User: The target is a bacterial DUF5615 domain-containing protein.

Target sequence: MYKILSDECIHKDIIDALRLAGHKITTVHEIKMSGSTDLEVFNYAYKNKLVLFTFDRGFGDIFTFDISGSSGVVIESINQMDKGEIIDIAIAFFSELRDLQGKLVIIGKTKIRIIERQSF

Starting minibinder: QKKISKKTFKKLIKFFKNAMKALYKILLEEADDDDDDDDDDDDELLEKMFNSIYNDIYDAEKLIKQNASNKELKKILEKIIKKFKDFFRVYDIQ

Here is the predicted structure of the unmutated complex.
Amino acid sequence: MYKILSDECIHKDIIDALRLAGHKITTVHEIKMSGSTDLEVFNYAYKNKLVLFTFDRGFGDIFTFDISGSSGVVIESINQMDKGEIIDIAIAFFSELRDLQGKLVIIGKTKIRIIERQSF
Amino acid sequence: QKKISKKTFKKLIKFFKNAMKALYKILLEEADDDDDDDDDDDDELLEKMFNSIYNDIYDAEKLIKQNASNKELKKILEKIIKKFKDFFRVYDIQ
Repeated sequence: MYKILSDECIHKDIIDALRLAGHKITTVHEIKMSGSTDLEVFNYAYKNKLVLFTFDRGFGDIFTFDISGSSGVVIESINQMDKGEIIDIAIAFFSELRDLQGKLVIIGKTKIRIIERQSF
Repeated sequence: QKKISKKTFKKLIKFFKNAMKALYKILLEEADDDDDDDDDDDDELLEKMFNSIYNDIYDAEKLIKQNASNKELKKILEKIIKKFKDFFRVYDIQ
């Protein structure tokens, strides 16, 4: 089961579905970090060994965020998707248990990208 | 050949890091593509090339911190430049 920190933009339907599947989801709102910088949110996930799940492409700046030491960052790229697609793709991705340690994962409509340091 | 200063080396690394933003955008846009008949081999190659450049940039930063020889610094820069060129050749079928 994943332990996830989700940002404020993640649809409630996704949060609810992942909780029903047995994942431990904490939102930025629930930890009272609404309005925090991206770096503050990333560092919280990093420190607490949480997978960061977000729609914010800005977390993909691999030279600002120490992804390699993280528990993983999952960005869903939603620009080309309707709400149903966003929900279904997110649920499908998290339904399969993967080693996300040190990986930046980009979930798109048709493809999953994995960006990672060699040797981690 | 020509020696490279630490200052110039660091400027080039910063340039490469900024250039990686363009490659990242390309990977994001291809992940959003509706067309299921994409050339999957080229797509996986672009992702692999991105990761390879990412690792070389990290290695270049280690080399400068370790006071690596000018020869080693030039070698890693040439390797990174070639990989950027190769990435765009695969992506840009002009």

All structures and binding effects here are computed rather than measured, and may be mistaken.

The first round changes the binder's L to E at position 28, where leucine rests against target R57 and I106. What is the impact on binding?

Advisor: Predicted binding strength decreases, so the starting sequence remains the working design. The variant has no reliable placement on the target. A charged carboxylate probably suits the nonpolar surface of I106 poorly, even with R57 nearby.

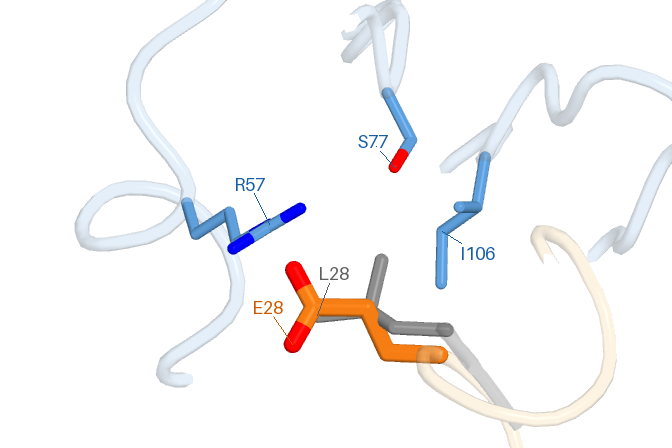
L to E at position 28 near target R57, S77 and I106, with the old side chain gray, the new one orange and target residues blue. Each close-up shows one of several predicted models, with close polar atoms joined by dashes; a bond that most other predictions lack is treated as absent in the text.

User: Next is N to T at position 55, in the second helix. N55 touches target R117 and Q118 and hydrogen-bonds to the Q118 backbone. Does this raise, lower or preserve binding?

Advisor: It raises predicted binding, and T55 enters the working design. Threonine keeps the hydrogen bond to Q118. Its compact side chain may hold that bond more neatly, though no added contact explains the gain.

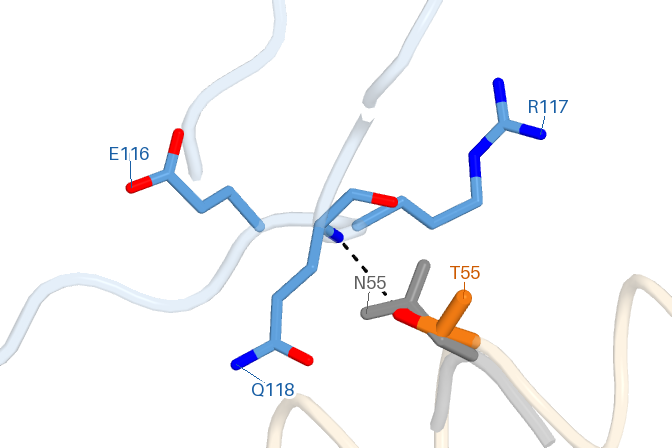
N to T at position 55, beside target E116, R117 and Q118.

User: Do E to D at position 44 and D to K at position 59 make a better or worse binder? Neither original residue holds a steady target contact.

Advisor: A better binder, by prediction, and both are kept. D44 grazes target R113, while K59 lies against F120. Binder E30 also gains a salt bridge to R113. Lysine's long hydrocarbon stem may suit the F120 ring, but the edits share the credit.

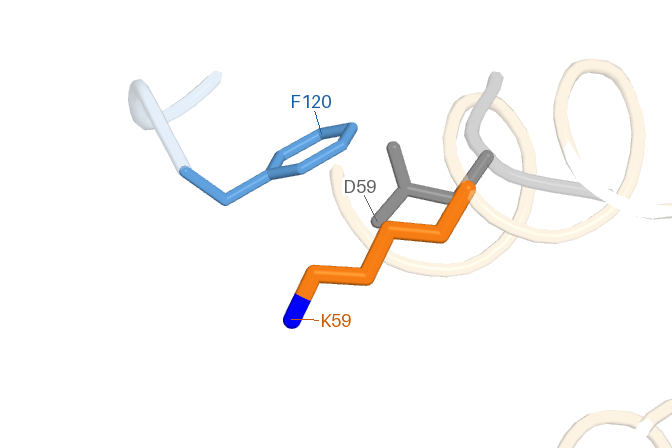
D to K at position 59, beside target F120.

User: In the first helix, take L to F at position 28 and A to V at position 31. L28 meets target R57 and I106; A31 forms a backbone hydrogen bond with K109. How does this rank against the working design?

Advisor: The variant appears stronger in the model, and both edits carry forward. F28 additionally reaches target I75 and S77. V31 nestles against I106, G108, K111 and R113, with backbone hydrogen bonds along K109 to K111. Fuller nonpolar packing probably outweighs the lost salt bridge between binder D32 and target R57.

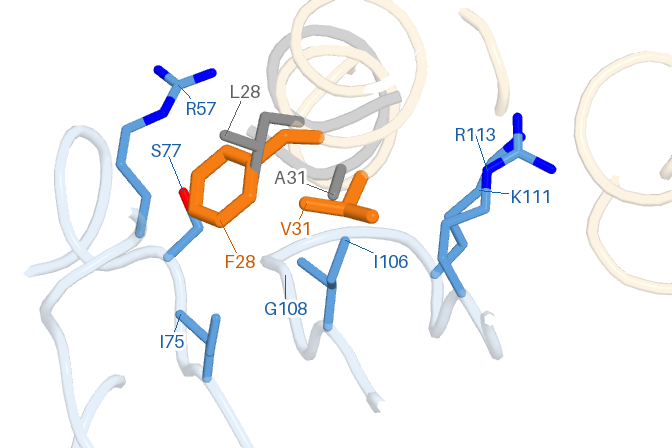
L to F at position 28 and A to V at position 31, among target R57, I75, S77, I106, G108, K111 and R113.

User: What is the impact of K to N at position 25, E to D at 29, Y to F at 58 and K to Y at 62? K25 and E29 skim target R57, Y58 contacts R117 and F120, and K62 brushes F120.

Advisor: Computed binding strength increases, and all four join the working design. N25 hydrogen-bonds to R57, and D29 forms a salt bridge with it. F58 lies on target F63 and R117, and Y62 on F120. Better partners for the arginine and added aromatic packing could both contribute.

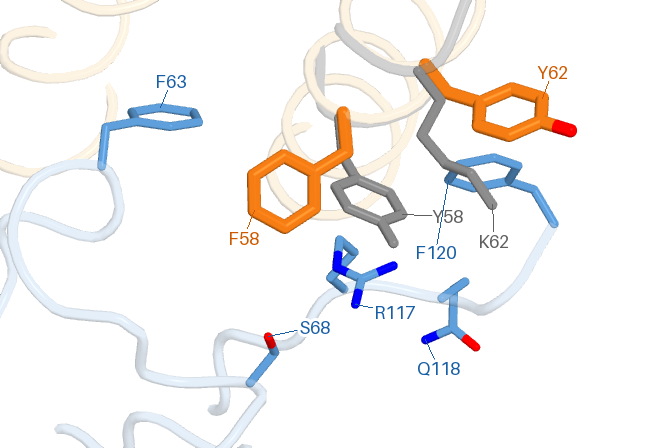
Y to F at position 58 and K to Y at position 62, with target F63, S68, R117, Q118 and F120.

User: This round combines L to W at position 27, E to Y at 30, V to G at 31 and T to E at 55. L27 grazes target R113, E30 pairs with its charge, V31 sits against I106 through the K109 loop, and T55 bonds to Q118. Is binding raised, lowered or preserved?

Advisor: It is predicted to be lowered, so none is kept. W27 gains contact with target I106, R113 and I115, but Y30 loses the salt bridge, G31 gives up valine's packing and backbone bonds, and E55 loses the Q118 bond. Together, those losses likely exceed what tryptophan adds.

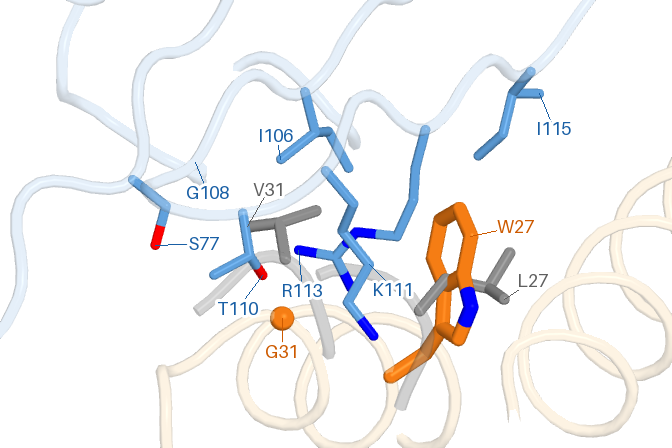
V to G at position 31 and L to W at position 27, near target S77, I106, G108, T110, K111, R113 and I115.

User: Do K to L at position 2 and D to E at position 43 give a better or worse binder? K2 has no lasting target contact; D43 forms a salt bridge with target K111 and a hydrogen bond with R113.

Advisor: Neither; predicted binding stays comparable, and the working design stands. Neither new residue holds onto the target, suggesting that D43's contacts are dispensable.

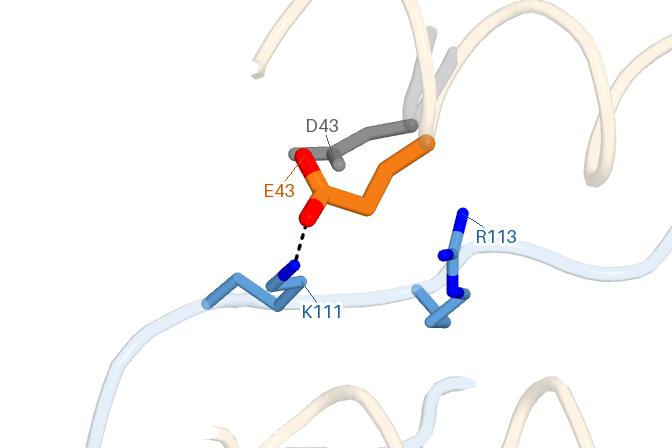
D to E at position 43, near target K111 and R113.

User: How do N to K at position 18 and D to E at position 41 rank against the working design? Neither original steadily touches the target.

Advisor: The two designs look equivalent in the prediction, so the edits are dropped. The replacements also stay clear of the target, probably explaining the tie.

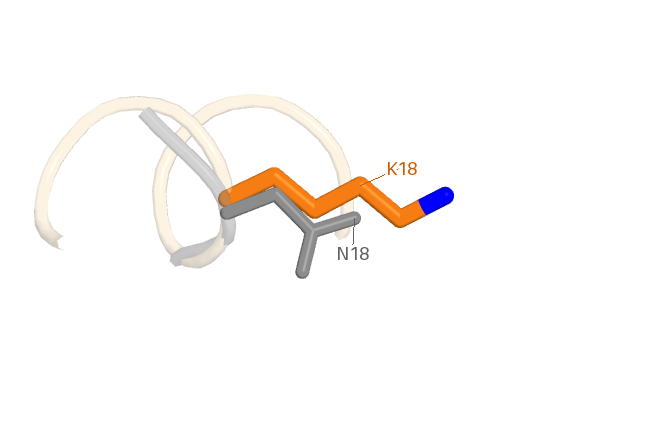
N to K at position 18, with no target residue close enough to draw.

User: What is the impact of F to K at position 50? This second-helix residue leans on target I62 and I115.

Advisor: Predicted binding strength falls sharply, and F50 stays. The model finds no dependable bound arrangement. Burying a positive charge against isoleucines is probably costly, and the target's nearby R113 could add repulsion.

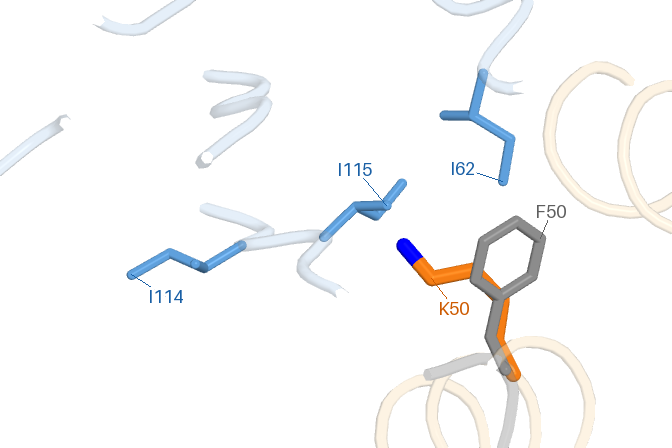
F to K at position 50, with the variant laid onto the earlier design's pose beside target I62, I114 and I115.

User: Do K to Q at position 17 and Y to A at position 54 raise, lower or preserve binding? K17 touches target F63; Y54 spans I62, F63 and I115 through R117.

Advisor: They roughly preserve predicted binding, and are not adopted. Q17 still meets F63, while A54 only brushes I62 and F63. Binder F58 takes up contact with I62 as F50 loses it, perhaps compensating for the missing tyrosine.

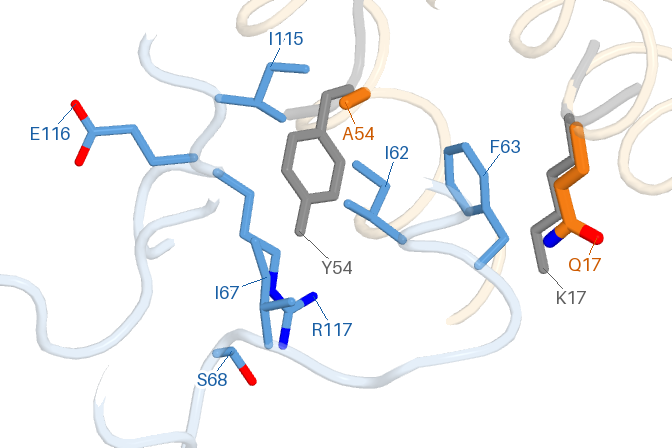
Y to A at position 54 and K to Q at position 17, with target I62, F63, I67, S68, I115, E116 and R117.

User: Is the binder better or worse with D to S at position 37, a loop residue lacking steady target contact?

Advisor: Neither; it is predicted to stay comparable, and D37 remains. Serine finds no partner either, so this charge seems unimportant.

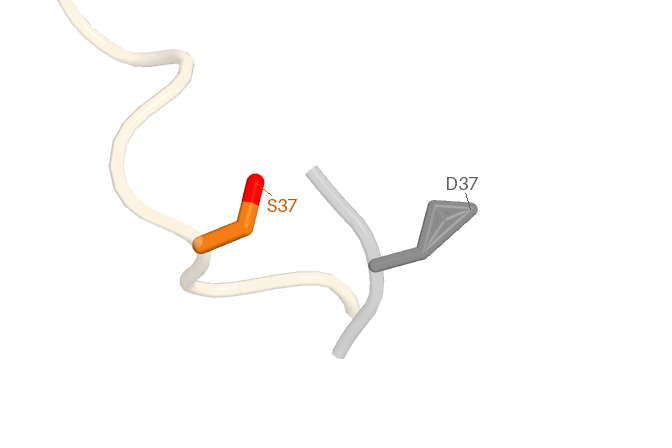
D to S at position 37, with the old binder laid onto the new pose and no target residue near enough to draw.

User: Rank this against the working design: K to G at position 17, N to Q at 25, D to T at 34 and E to F at 47. K17 contacts target F63, N25 bonds to R57, D34 skims T110, and E47 forms a salt bridge with R113 and a hydrogen bond to the I114 backbone.

Advisor: The working design is predicted to bind more strongly and is retained. G17 scarcely reaches F63, Q25 still bonds to R57, and T34 disengages. F47 rests on R113 and I115 without glutamate's polar bonds, and binder E30 also loses its bridge. Weaker pairing with R113 is a plausible cause, though not isolated.

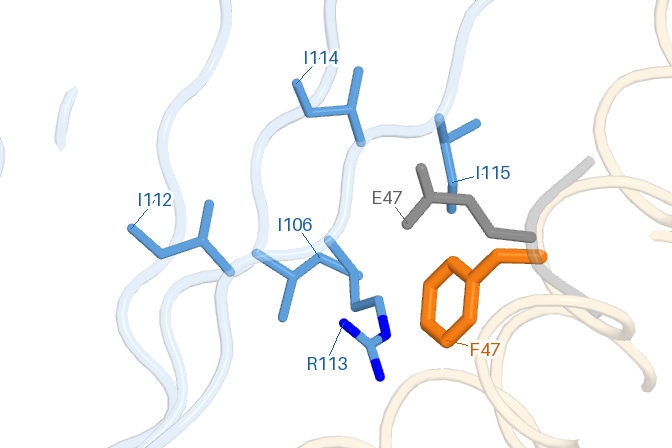
E to F at position 47, with target I106, I112, R113, I114 and I115.

User: What is the impact of D to G at position 38, another loop residue without a lasting target contact?

Advisor: Computed binding strength is essentially unaffected, so D38 stays. Glycine makes no contact. Binder D36 gains a salt bridge with target K111, without evident benefit.

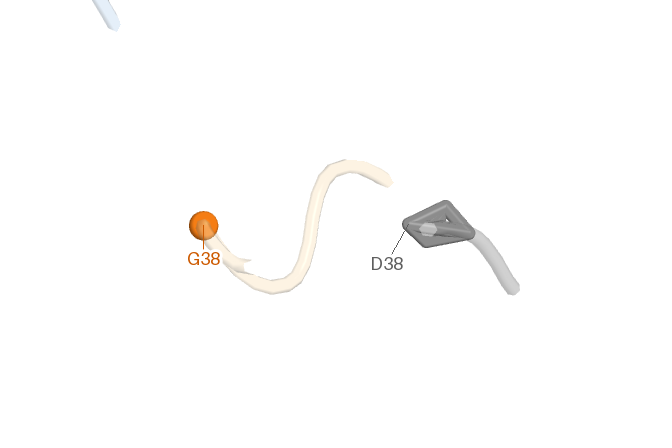
D to G at position 38, with the old binder laid onto the new pose and no target residue within drawing range.

User: Do F to H at position 50 and Y to A at position 54 raise, lower or preserve binding? Both originals touch target I62 and I115, and Y54 also reaches F63, E116 and R117.

Advisor: The prediction is that they preserve it, leaving the working design unchanged. H50 retains I115, A54 makes only glancing contacts, and binder F58 again picks up I62. Histidine's flat, mostly uncharged ring may substitute for phenylalanine where lysine could not.

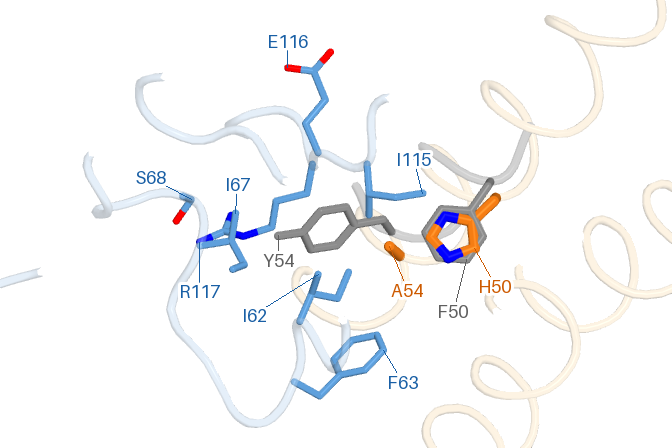
F to H at position 50 and Y to A at position 54, with target I62, F63, I67, S68, I115, E116 and R117.

User: Is it a better or worse binder with K to T at position 17, L to Q at 27, Y to M at 54 and K to L at 59? The originals meet target F63, R113 (lightly), the patch around I62 and I115, and F120, respectively.

Advisor: A much worse binder, by prediction, and the edits are discarded. The complex cannot be modelled with confidence, so contacts offer no explanation. Positions 17 and 54 tolerate other replacements, but that does not establish which edit is responsible here.

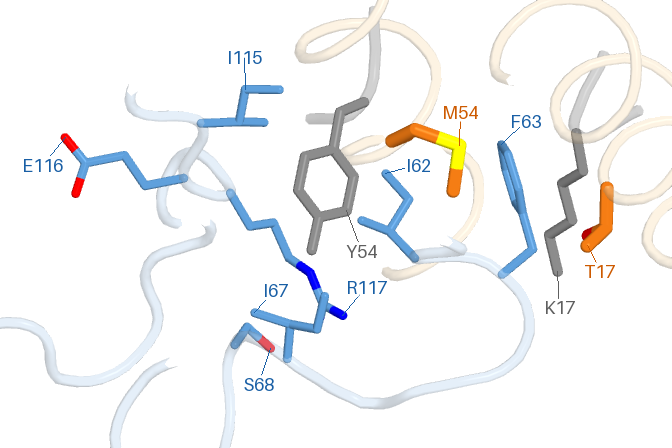
Y to M at position 54 and K to T at position 17, near target I62, F63, I67, S68, I115, E116 and R117.

User: How do D to S at position 33 and F to M at position 58 rank against the working design? D33's backbone bonds to target T110, and F58 lies against F63 and R117.

Advisor: The designs look equivalent in the model, so neither edit is kept. S33 preserves the backbone bond, which needs no particular side chain. M58 covers the same residues plus F120, suggesting a flexible nonpolar group serves too.

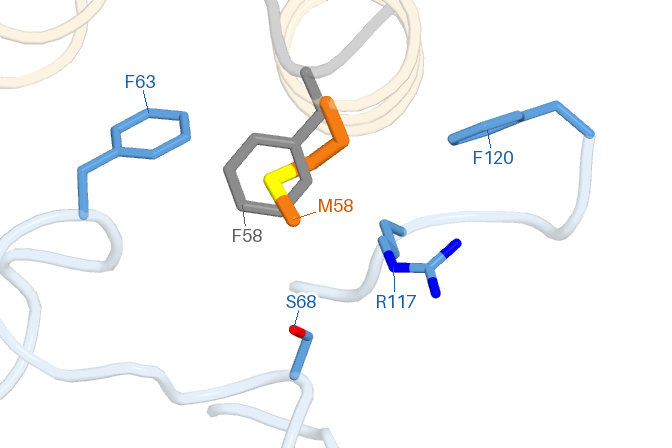
F to M at position 58, with target F63, S68, R117 and F120.

User: What is the impact of F to N at position 28 and F to M at position 50? F28 covers target R57, I75, S77 and I106; F50 meets I62 and I115.

Advisor: Predicted binding strength drops steeply, and both phenylalanines stay. N28 keeps only I106 and M50 only I115. Binder Y24 and N25 lose their hydrogen bonds to R57, and new salt bridges elsewhere do not compensate. A polar residue at 28 is a likely culprit, given the glutamate result, though M50 may contribute.

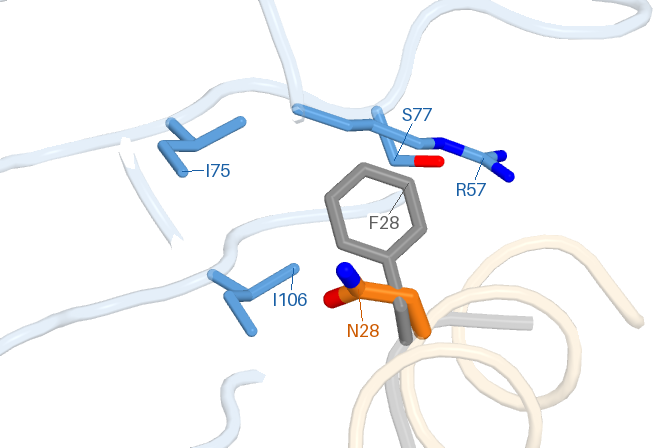
F to N at position 28, with target R57, I75, S77 and I106.

User: Which design is best overall, and what does this target want?

Advisor: The working design from round five is best, with a confidently modelled interface and much stronger predicted binding than the start.

Final sequence: QKKISKKTFKKLIKFFKNAMKALYNILFDEVDDDDDDDDDDDDDLLEKMFNSIYTDIFKAEYLIKQNASNKELKKILEKIIKKFKDFFRVYDIQ

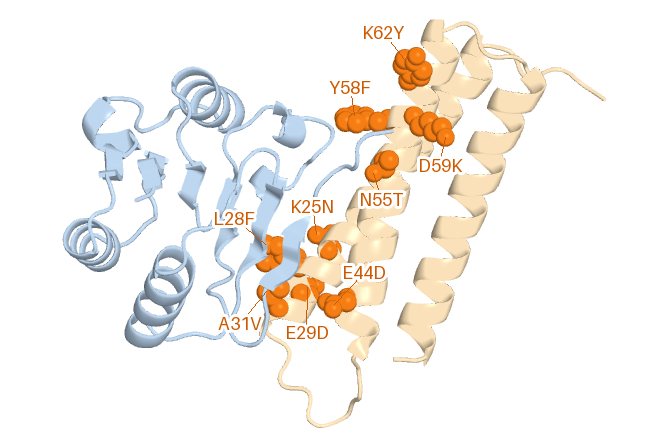
The whole final complex, with the target pale blue, the binder pale orange and side chains differing from the start as orange spheres.

The predictions favor a nonpolar center: binder F28 and V31 around target I106, and an uncharged ring at 50 against I115. Around it, they favor polar or acidic partners for the target's arginines, with N25 and D29 facing R57, and E30 and E47 facing R113. T55 bonds to the Q118 backbone, a bulky nonpolar residue at 58 covers F63, and K59 and Y62 meet F120. Binder Y24 and N51 also bond to the target's backbone, but are never varied.

Position 54 tolerates alanine, and loop positions 33, 37 and 38 appear permissive. The clearest things to avoid are glutamate at 28 and lysine at 50. Asparagine at 28, glycine at 31 and removing the acids facing R113 also look unfavorable, though that evidence comes only from combined edits.